# Substitutions in a minibinder against a metagenomic tail protein

The target is a tail protein from metagenomes, possibly a single domain of it.

Target sequence: MSIEDIENAIKALGTTDIVTCPLHPVGIPGIGAGAEDANDALGTVFTIDVPKRGVLVSATYFDLDDEGTQVNFYLFKSLPTAIADNAAWTCSDADVIKQVTRLAFFVFNDQTVSQTSEIKNIGKAYTAPEGKFYIQAQCAGTPTIATGSAPRLQLQIQSFDPNFKES

The starting design is a helical minibinder of 89 residues: SESDAEFRENFELLMMQAFYRVQVARQQGGGDDQRQQFRAQLSDLGDAGDEFVTYLFNLAVNPNIPNWREEVIRQLLQFYQRVEERRRQ

Backbone model:
């Protein structure tokens, strides 16, 4: 790779308008009714369309059932081995190399009717060649999720992908 | 050892991190938390990285540099050349 090629790549990133964008919140799919067992998967694998390159700035978890239970989200740049809802959590070495980050939500704002948890100042650069994150949630406690409820994850990303448009 | 594809991916991550961190530090000021986070995000670069990170942070907190994006570009290119020379040894 020539010096000219790398210089052009650096300049392209440096002149891209860098805008922090809150993405649309996405509900965790496939959660069965009733209580979830601690440390099991919460719902099934889902996706969030994201810029193919960017910085994950912050994230918000919407606890629509007001449970206040810690939930972890594992974000992957390619499809991991899926874990069924309420199945024991496993993570193979092959899946670890796909992992972008783990978001642990355990501090909740208890002054509202609904609970939210926010992780600020993540500031993690990533690449996502498929233009999406694959996400699995894990509950650390035993939340009870109402039928039809879908707790939501919202990501705030600063895009370095000039072609990204949230649909 | 790191493959060319892995190096290129890691350098792409470094490029985004550098622009993002300088931009944030210029917007929020150079408090201790920003400095610590800046170093932590770029700490994997070793001794060559320490000098690079120090220069970028000083760039970020200096309000008298209007062409800061051009300076980040220049520093990234110099750092790429230094790291590439080490990889060829």
């Amino acid at each position: 790779m020539s010096i000219e090629d790398i210089e052009n790549a650096i300049k392209a990133l440096g002149t891209t308008d860098i805008v922090t964008c809150p993405l649309h919140p996405v509900g965790i799919p496939g959660i069965g009714a009733g209580a979830e067992d601690a440390n099991d998967a919460l719902g099934t694998v889902f996706t969030i369309d994201v810029p193919k390159r960017g910085v994950l700035v912050s994230a918000t978890y919407f606890d629509l059932d007001d449970e206040g239970t810690q939930v972890n989200f594992y974000l992957f740049k390619s499809l991991p081995t899926a874990i069924a809802d309420n199945a024991a959590w496993t993570c193979s070495d092959a899946d670890v190399i796909k992992q972008v980050t783990r978001l642990a939500f355990f501090v909740f704002n208890d002054q509202t009717v609904s609970q939210t948890s926010e992780i600020k100042n993540i500031g993690k650069a990533y690449t996502a060649p498929e233009g999406k994150f694959y996400i699995q949630a894990q509950c650390a406690g035993t939340p009870t999720i109402a039928t039809g409820s879908a707790p939501r994850l919202q990501l705030q990303i600063q895009s370095f992908d000039p072609n990204f448009k949230e649909s | 050892s790191e493959s060319d594809a892995e190096f290129r991916e890691n350098f792409e991550l470094l490029m985004m991190q550098a622009f993002y961190r300088v931009q944030v530090a210029r917007q929020q000021g150079g408090g201790d938390d920003q400095r610590q986070q800046f170093r932590a995000q770029l700490s994997d670069l070793g001794d060559a990285g320490d000098e690079f990170v120090t220069y970028l942070f000083n760039l970020a907190v200096n309000p008298n540099i209007p062409n800061w994006r051009e300076e980040v570009i220049r520093q990234l290119l110099q750092f790429y050349q230094r790291v590439e020379e080490r990889r060829r040894q």

The target's site combines an N-terminal helix, carrying Ile3, Ile6, Ile10 and Leu13, with strands that present Arg53, Val55, Val57 and Ala125. Its Asn121 and Phe160 lie in adjoining loops. The binder docks mainly through helices 1 and 4. Nothing here is measured: all structures and binding effects are computational predictions.

## Mutant 1: Gln23Arg and Gln37Met

The binder's Gln23, in helix 1, grazes target Ile18 and Gln158, while Gln37, in helix 2, brushes target Asn121. Substituting both weakens predicted binding, so the starting sequence remains the working design.

Arg23 rests against target Gln158 and hydrogen-bonds to it, but Met37 finds no lasting partner. The new bond is evidently not enough, and neither substitution can be blamed alone.

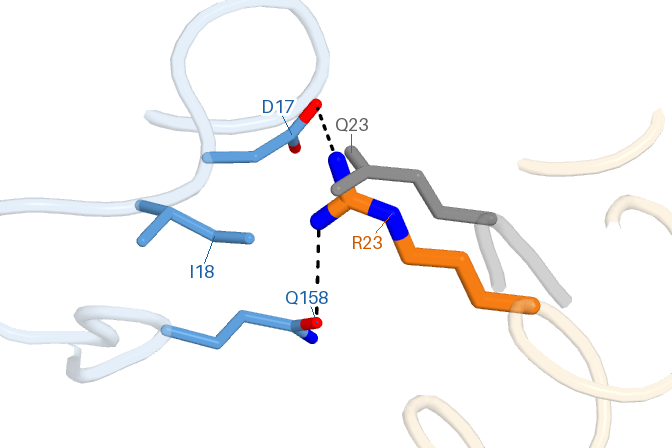
Gln23Arg near target Asp17, Ile18 and Gln158, with the old side chain gray, the new one orange and target residues blue. Each close-up shows one of several predicted models, with close polar atoms joined by dashes; the discussion ignores those that don't recur across predictions.

## Mutant 2: Phe19Trp

Phe19, in binder helix 1, lies against target Ile10, Leu13, Gly14 and Phe160. The predicted verdict on Phe19Trp is an improved binder, and it becomes the working design.

Trp19 gives up Ile10, keeps the other partners and hydrogen-bonds to the backbone of target Leu13. The indole probably suits this spot by offering a broader nonpolar face along with an NH donor.

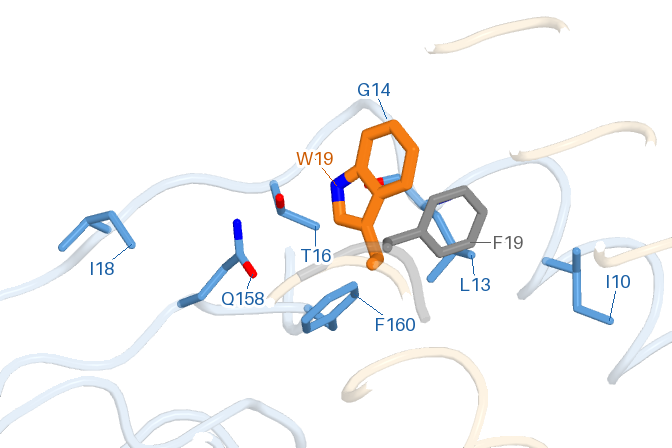
Phe19Trp among target Ile10, Leu13, Gly14 and Phe160.

## Mutant 3: Arg8Ala

Arg8, early in binder helix 1, leans on target Met1, Ile3 and Ile6. Computed binding after Arg8Ala is about the same, and Arg8 stays.

Ala8 touches target Ser2, Ile3 and Ile6, and the binder's Asp4 and Phe7 now reach Ile3. Trp19 loses its hydrogen bond. The long, charged side chain seems dispensable, though removing it brings no net gain here.

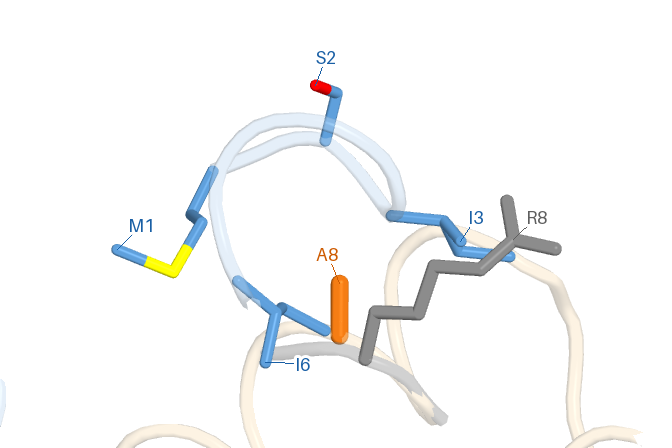
Arg8Ala beside target Met1, Ser2, Ile3 and Ile6.

## Mutant 4: Gln17Glu and Tyr80Leu

The binder's Gln17, in helix 1, only skims target Val55, Gly123 and Ala125. Tyr80, in helix 4, covers target Ile6, Glu7 and Ile10. Under these substitutions the interface is expected to become stronger, and both enter the working design.

Glu17 remains peripheral, and Leu80 keeps only Ile6. Elsewhere, binder Met15 gains target Ala9 and Leu13, and binder Glu9 hydrogen-bonds to Thr127. A smaller residue at 80 may let the helices settle closer, but the substitutions are not tested separately. Trp19 loses its hydrogen bond, which therefore looks nonessential.

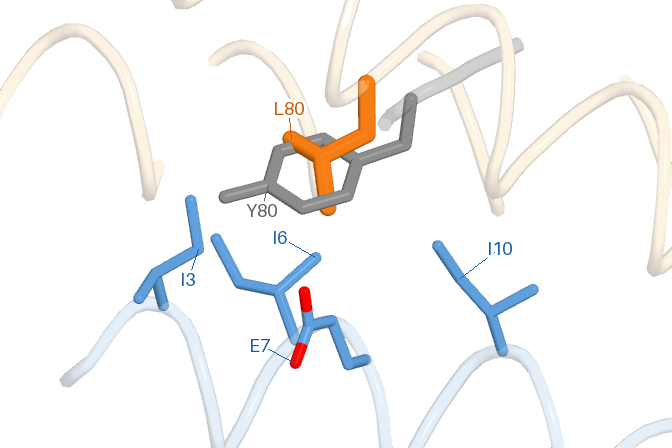
Tyr80Leu facing target Ile3, Ile6, Glu7 and Ile10.

## Mutant 5: Leu13Val

The binder's Leu13, in helix 1, sits on target Ala125 and Tyr126. Put simply, Leu13Val is predicted to make the binder stick less tightly, so leucine is kept.

Val13 reaches the same partners, but binder Met16 slips off Ala125. Valine is shorter and less favorable in a helix, and either property could loosen the fit against this strand.

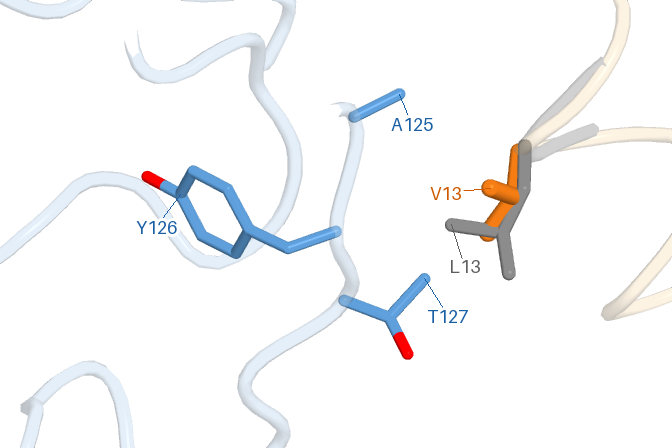
Leu13Val next to target Ala125, Tyr126 and Thr127.

## Mutant 6: Arg8Ala

With Glu17 and Leu80 in place, the binder's Arg8 spans target Met1, Ser2, Ile3 and Ile6. On this background, the Arg8Ala variant is modelled to bind more tightly, and Ala8 joins the working design.

Ala8 touches only Met1, while binder Glu12 gains target Ile6 and Leu80 gains target Glu7. A small, helix-favoring residue may give the neighbors room to settle. Since the same substitution is neutral in mutant 3, its value appears to depend on context.

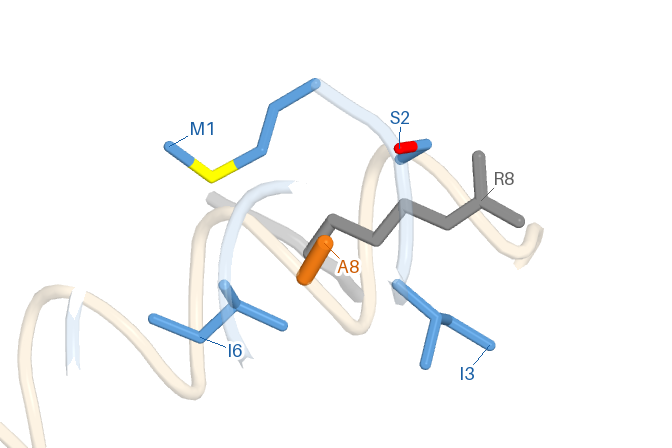
Arg8Ala with target Met1, Ser2, Ile3 and Ile6.

## Mutant 7: Asp33Glu

Asp33, in binder helix 2, hydrogen-bonds to target Asn121. Asp33Glu has essentially no effect on predicted binding, and the working design is unchanged.

The longer Glu33 retains the charge but makes only glancing contact with Asn121. This particular bond probably contributes little.

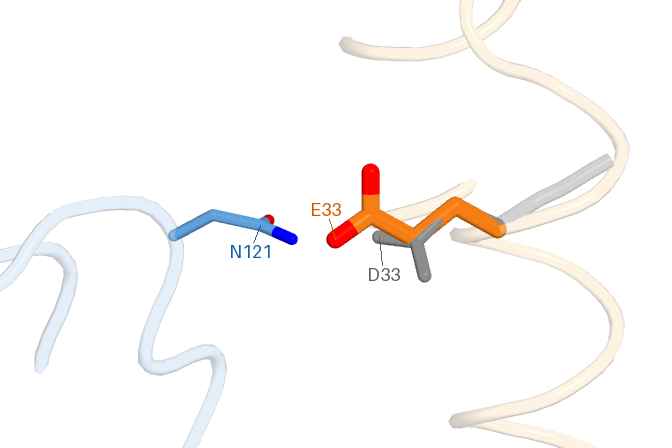
Asp33Glu near target Asn121.

## Mutant 8: Glu12Asp

Glu12, in binder helix 1, forms a salt bridge with target Arg53 and touches Met1 and Ile6. The computed verdict on Glu12Asp is a roughly equivalent binder, so Glu12 stays.

Asp12 preserves all these interactions, although binder Met15 loses target Ile10 and Phe160. Either acid can apparently reach the flexible arginine.

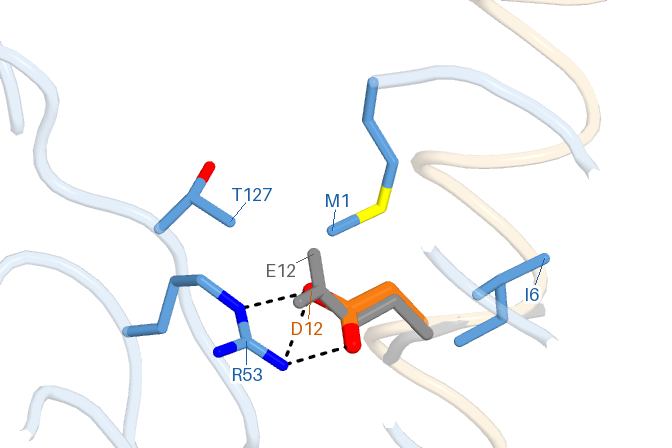
Glu12Asp with target Met1, Ile6, Arg53 and Thr127.

## Mutant 9: Met16Trp

Met16, midway along binder helix 1, nestles among target Arg53, Gly54, Ala125 and Phe160. Predicted binding after Met16Trp is far weaker, and the substitution is dropped.

Trp16 holds Arg53 and Phe160 but loses Gly54 and Ala125. Binder Arg21 also loses its hydrogen bond to the backbone of target Gly123. The rigid ring is probably too bulky for a recess that flexible methionine can enter.

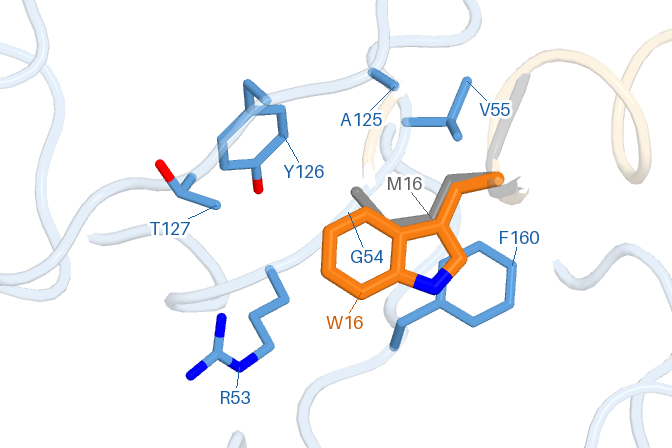
Met16Trp among target Arg53, Gly54, Ala125 and Phe160.

## Mutant 10: Met16Ser

The same binder methionine, lying between target Arg53, Gly54, Ala125 and Phe160, now becomes serine. Under Met16Ser the interface is expected to weaken, and Met16 is retained.

Ser16 reaches only Phe160, likely leaving the recess unfilled. Together with the larger penalty for tryptophan, this suggests a need for a nonpolar side chain of intermediate size.

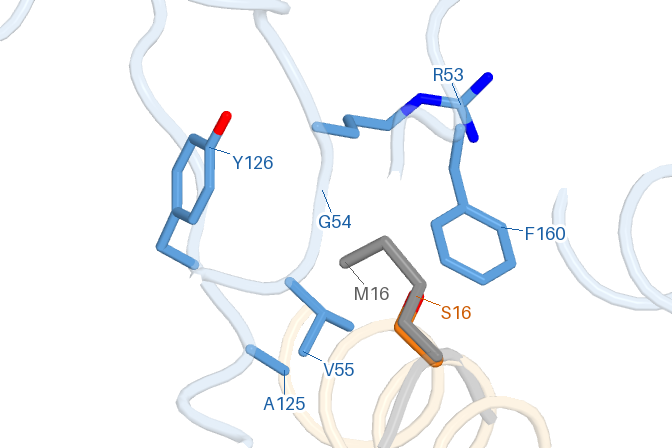
Met16Ser among target Arg53, Gly54, Ala125 and Phe160.

## Mutant 11: Leu80Val and Glu84Gln

In binder helix 4, Leu80 meets target Ile6 and Glu7, and Glu84 meets target Ile3. Together, the substitutions are predicted to make the binder stick much less tightly. Neither is kept.

Gln84 still contacts Ile3, but Val80 hardly reaches Ile6 and Ile10, and binder Glu12 loses Ile6. Valine's short reach is a plausible cause, though removing the charge at 84 may also matter.

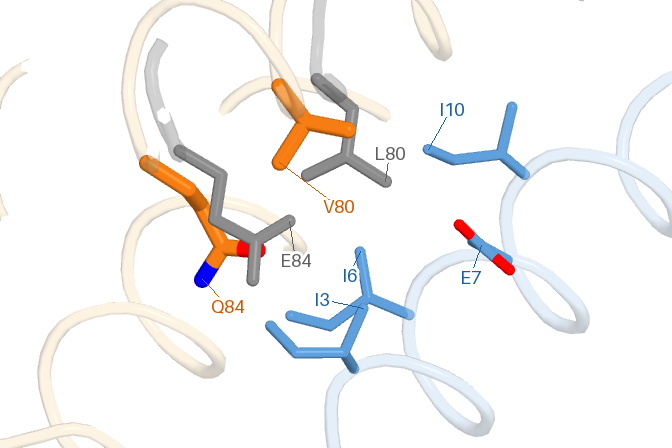
Leu80Val and Glu84Gln along target Ile3, Ile6, Glu7 and Ile10.

## Mutant 12: Glu9Lys and Leu76Phe

The binder's Glu9, in helix 1, lightly touches target Met1, and Leu76, in helix 4, rests on target Ile10. This variant is modelled to bind more loosely, so the working design stands.

Phe76 keeps Ile10 and adds target Leu13, while Lys9 brings a positive charge close to target Lys77. In the starting design, Glu9 forms a salt bridge with that lysine. Repulsion is a reasonable explanation, but crowding by the new ring cannot be excluded.

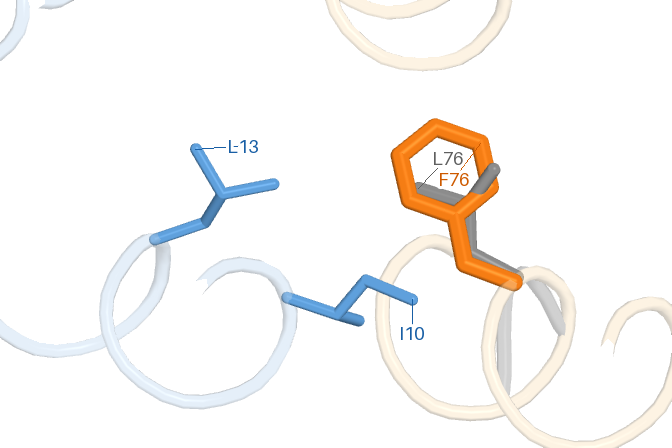
Leu76Phe against target Ile10 and Leu13.

## Mutant 13: Gln34Leu

Gln34, in binder helix 2, hydrogen-bonds to target Asn121. Gln34Leu weakens predicted binding and is not carried forward.

Leu34 has no stable contact with the target, and binder Tyr20 also loses its hydrogen bond to Asn121. The glutamine may help organize a small polar network that leucine cannot join.

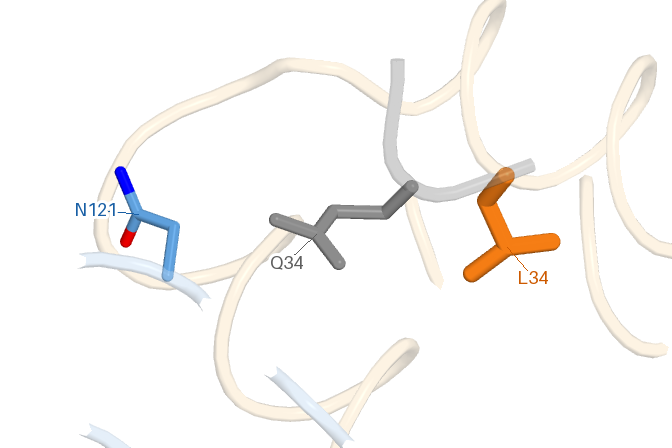
Gln34Leu near target Asn121.

## Mutant 14: Ile73Leu

Ile73, in binder helix 4, presses against target Ile10 and Leu13. The predicted verdict on Ile73Leu is a severely impaired binder, and isoleucine stays.

Leu73 keeps both partners and adds target Gly14, so its own contacts do not explain the drop. Farther away, binder Glu12 loses target Ile6 and Leu80 loses target Glu7. The different branching may disturb how the helices sit together.

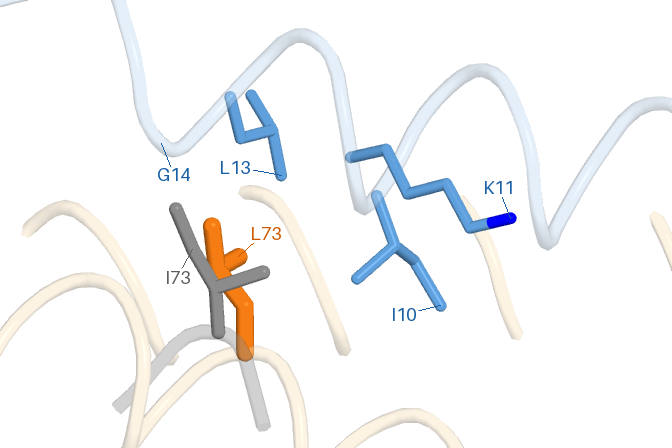
Ile73Leu beside target Ile10, Lys11, Leu13 and Gly14.

## Mutant 15: Met16Lys and Tyr20Leu

In binder helix 1, Met16 occupies its recess by target Arg53, Gly54, Ala125 and Phe160. Tyr20 covers target Val55, Val57 and Gly123 and hydrogen-bonds to Asn121. Computed binding after both substitutions is far weaker, and neither is adopted.

The binder shifts on the target. Lys16 touches only target Leu13, while Leu20 contacts Val57 and Gln158 and cannot make the tyrosine's hydrogen bond. A positive charge probably fits poorly in a nonpolar recess next to Arg53, but the two effects cannot be separated.

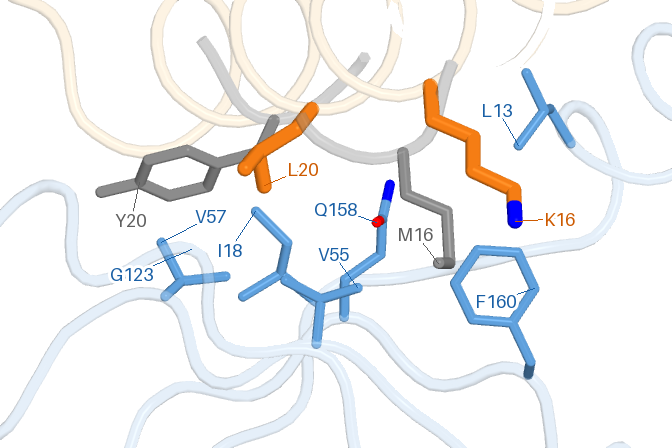
Met16Lys and Tyr20Leu with target Leu13, Val55, Val57, Gln158 and Phe160.

## The final design and what the target favors

The best design overall is mutant 6, carrying Arg8Ala, Gln17Glu, Phe19Trp and Tyr80Leu. Its predicted binding is far better than that of the start, and its interface is modelled with confidence.

Final sequence: SESDAEFAENFELLMMEAWYRVQVARQQGGGDDQRQQFRAQLSDLGDAGDEFVTYLFNLAVNPNIPNWREEVIRQLLQFLQRVEERRRQ

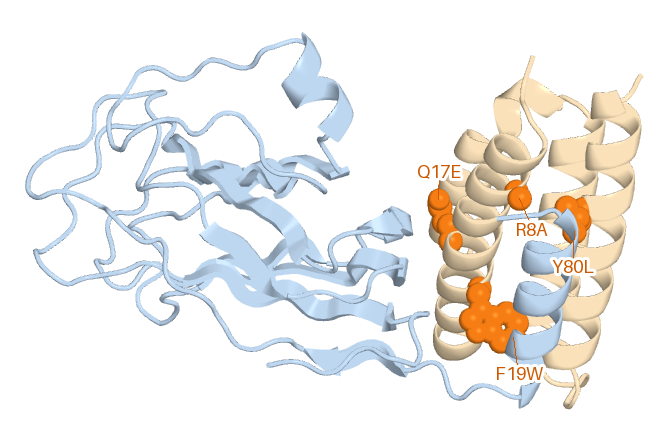
The final complex, with the target pale blue, the binder pale orange and side chains that differ from the start as orange spheres.

The predictions favor a closely fitted nonpolar core. On binder helix 1, that means leucine at 13 against target Ala125 and Tyr126, methionine at 16 in the recess by Gly54, and tryptophan at 19 against target Leu13 and Phe160. On helix 4, isoleucine at 73 suits target Ile10 and Leu13. Tyr20, Leu76 and Leu80 complete this surface, though each is varied only alongside another substitution.

Around the core, the models favor glutamine at binder position 34 for target Asn121, and accept either acid at 12, opposite Arg53, and at 33. Alanine at 8 helps once Glu17 and Leu80 are present.

They disfavor a bulky or small polar residue at binder position 16, valine at 13, and leucine at 34 or 73. Paired substitutions also suggest avoiding lysine at 9 or 16, near the target's positive charges, and valine at 80. Extra contacts alone do not ensure better predicted binding, and even a swap between isoleucine and leucine can be costly.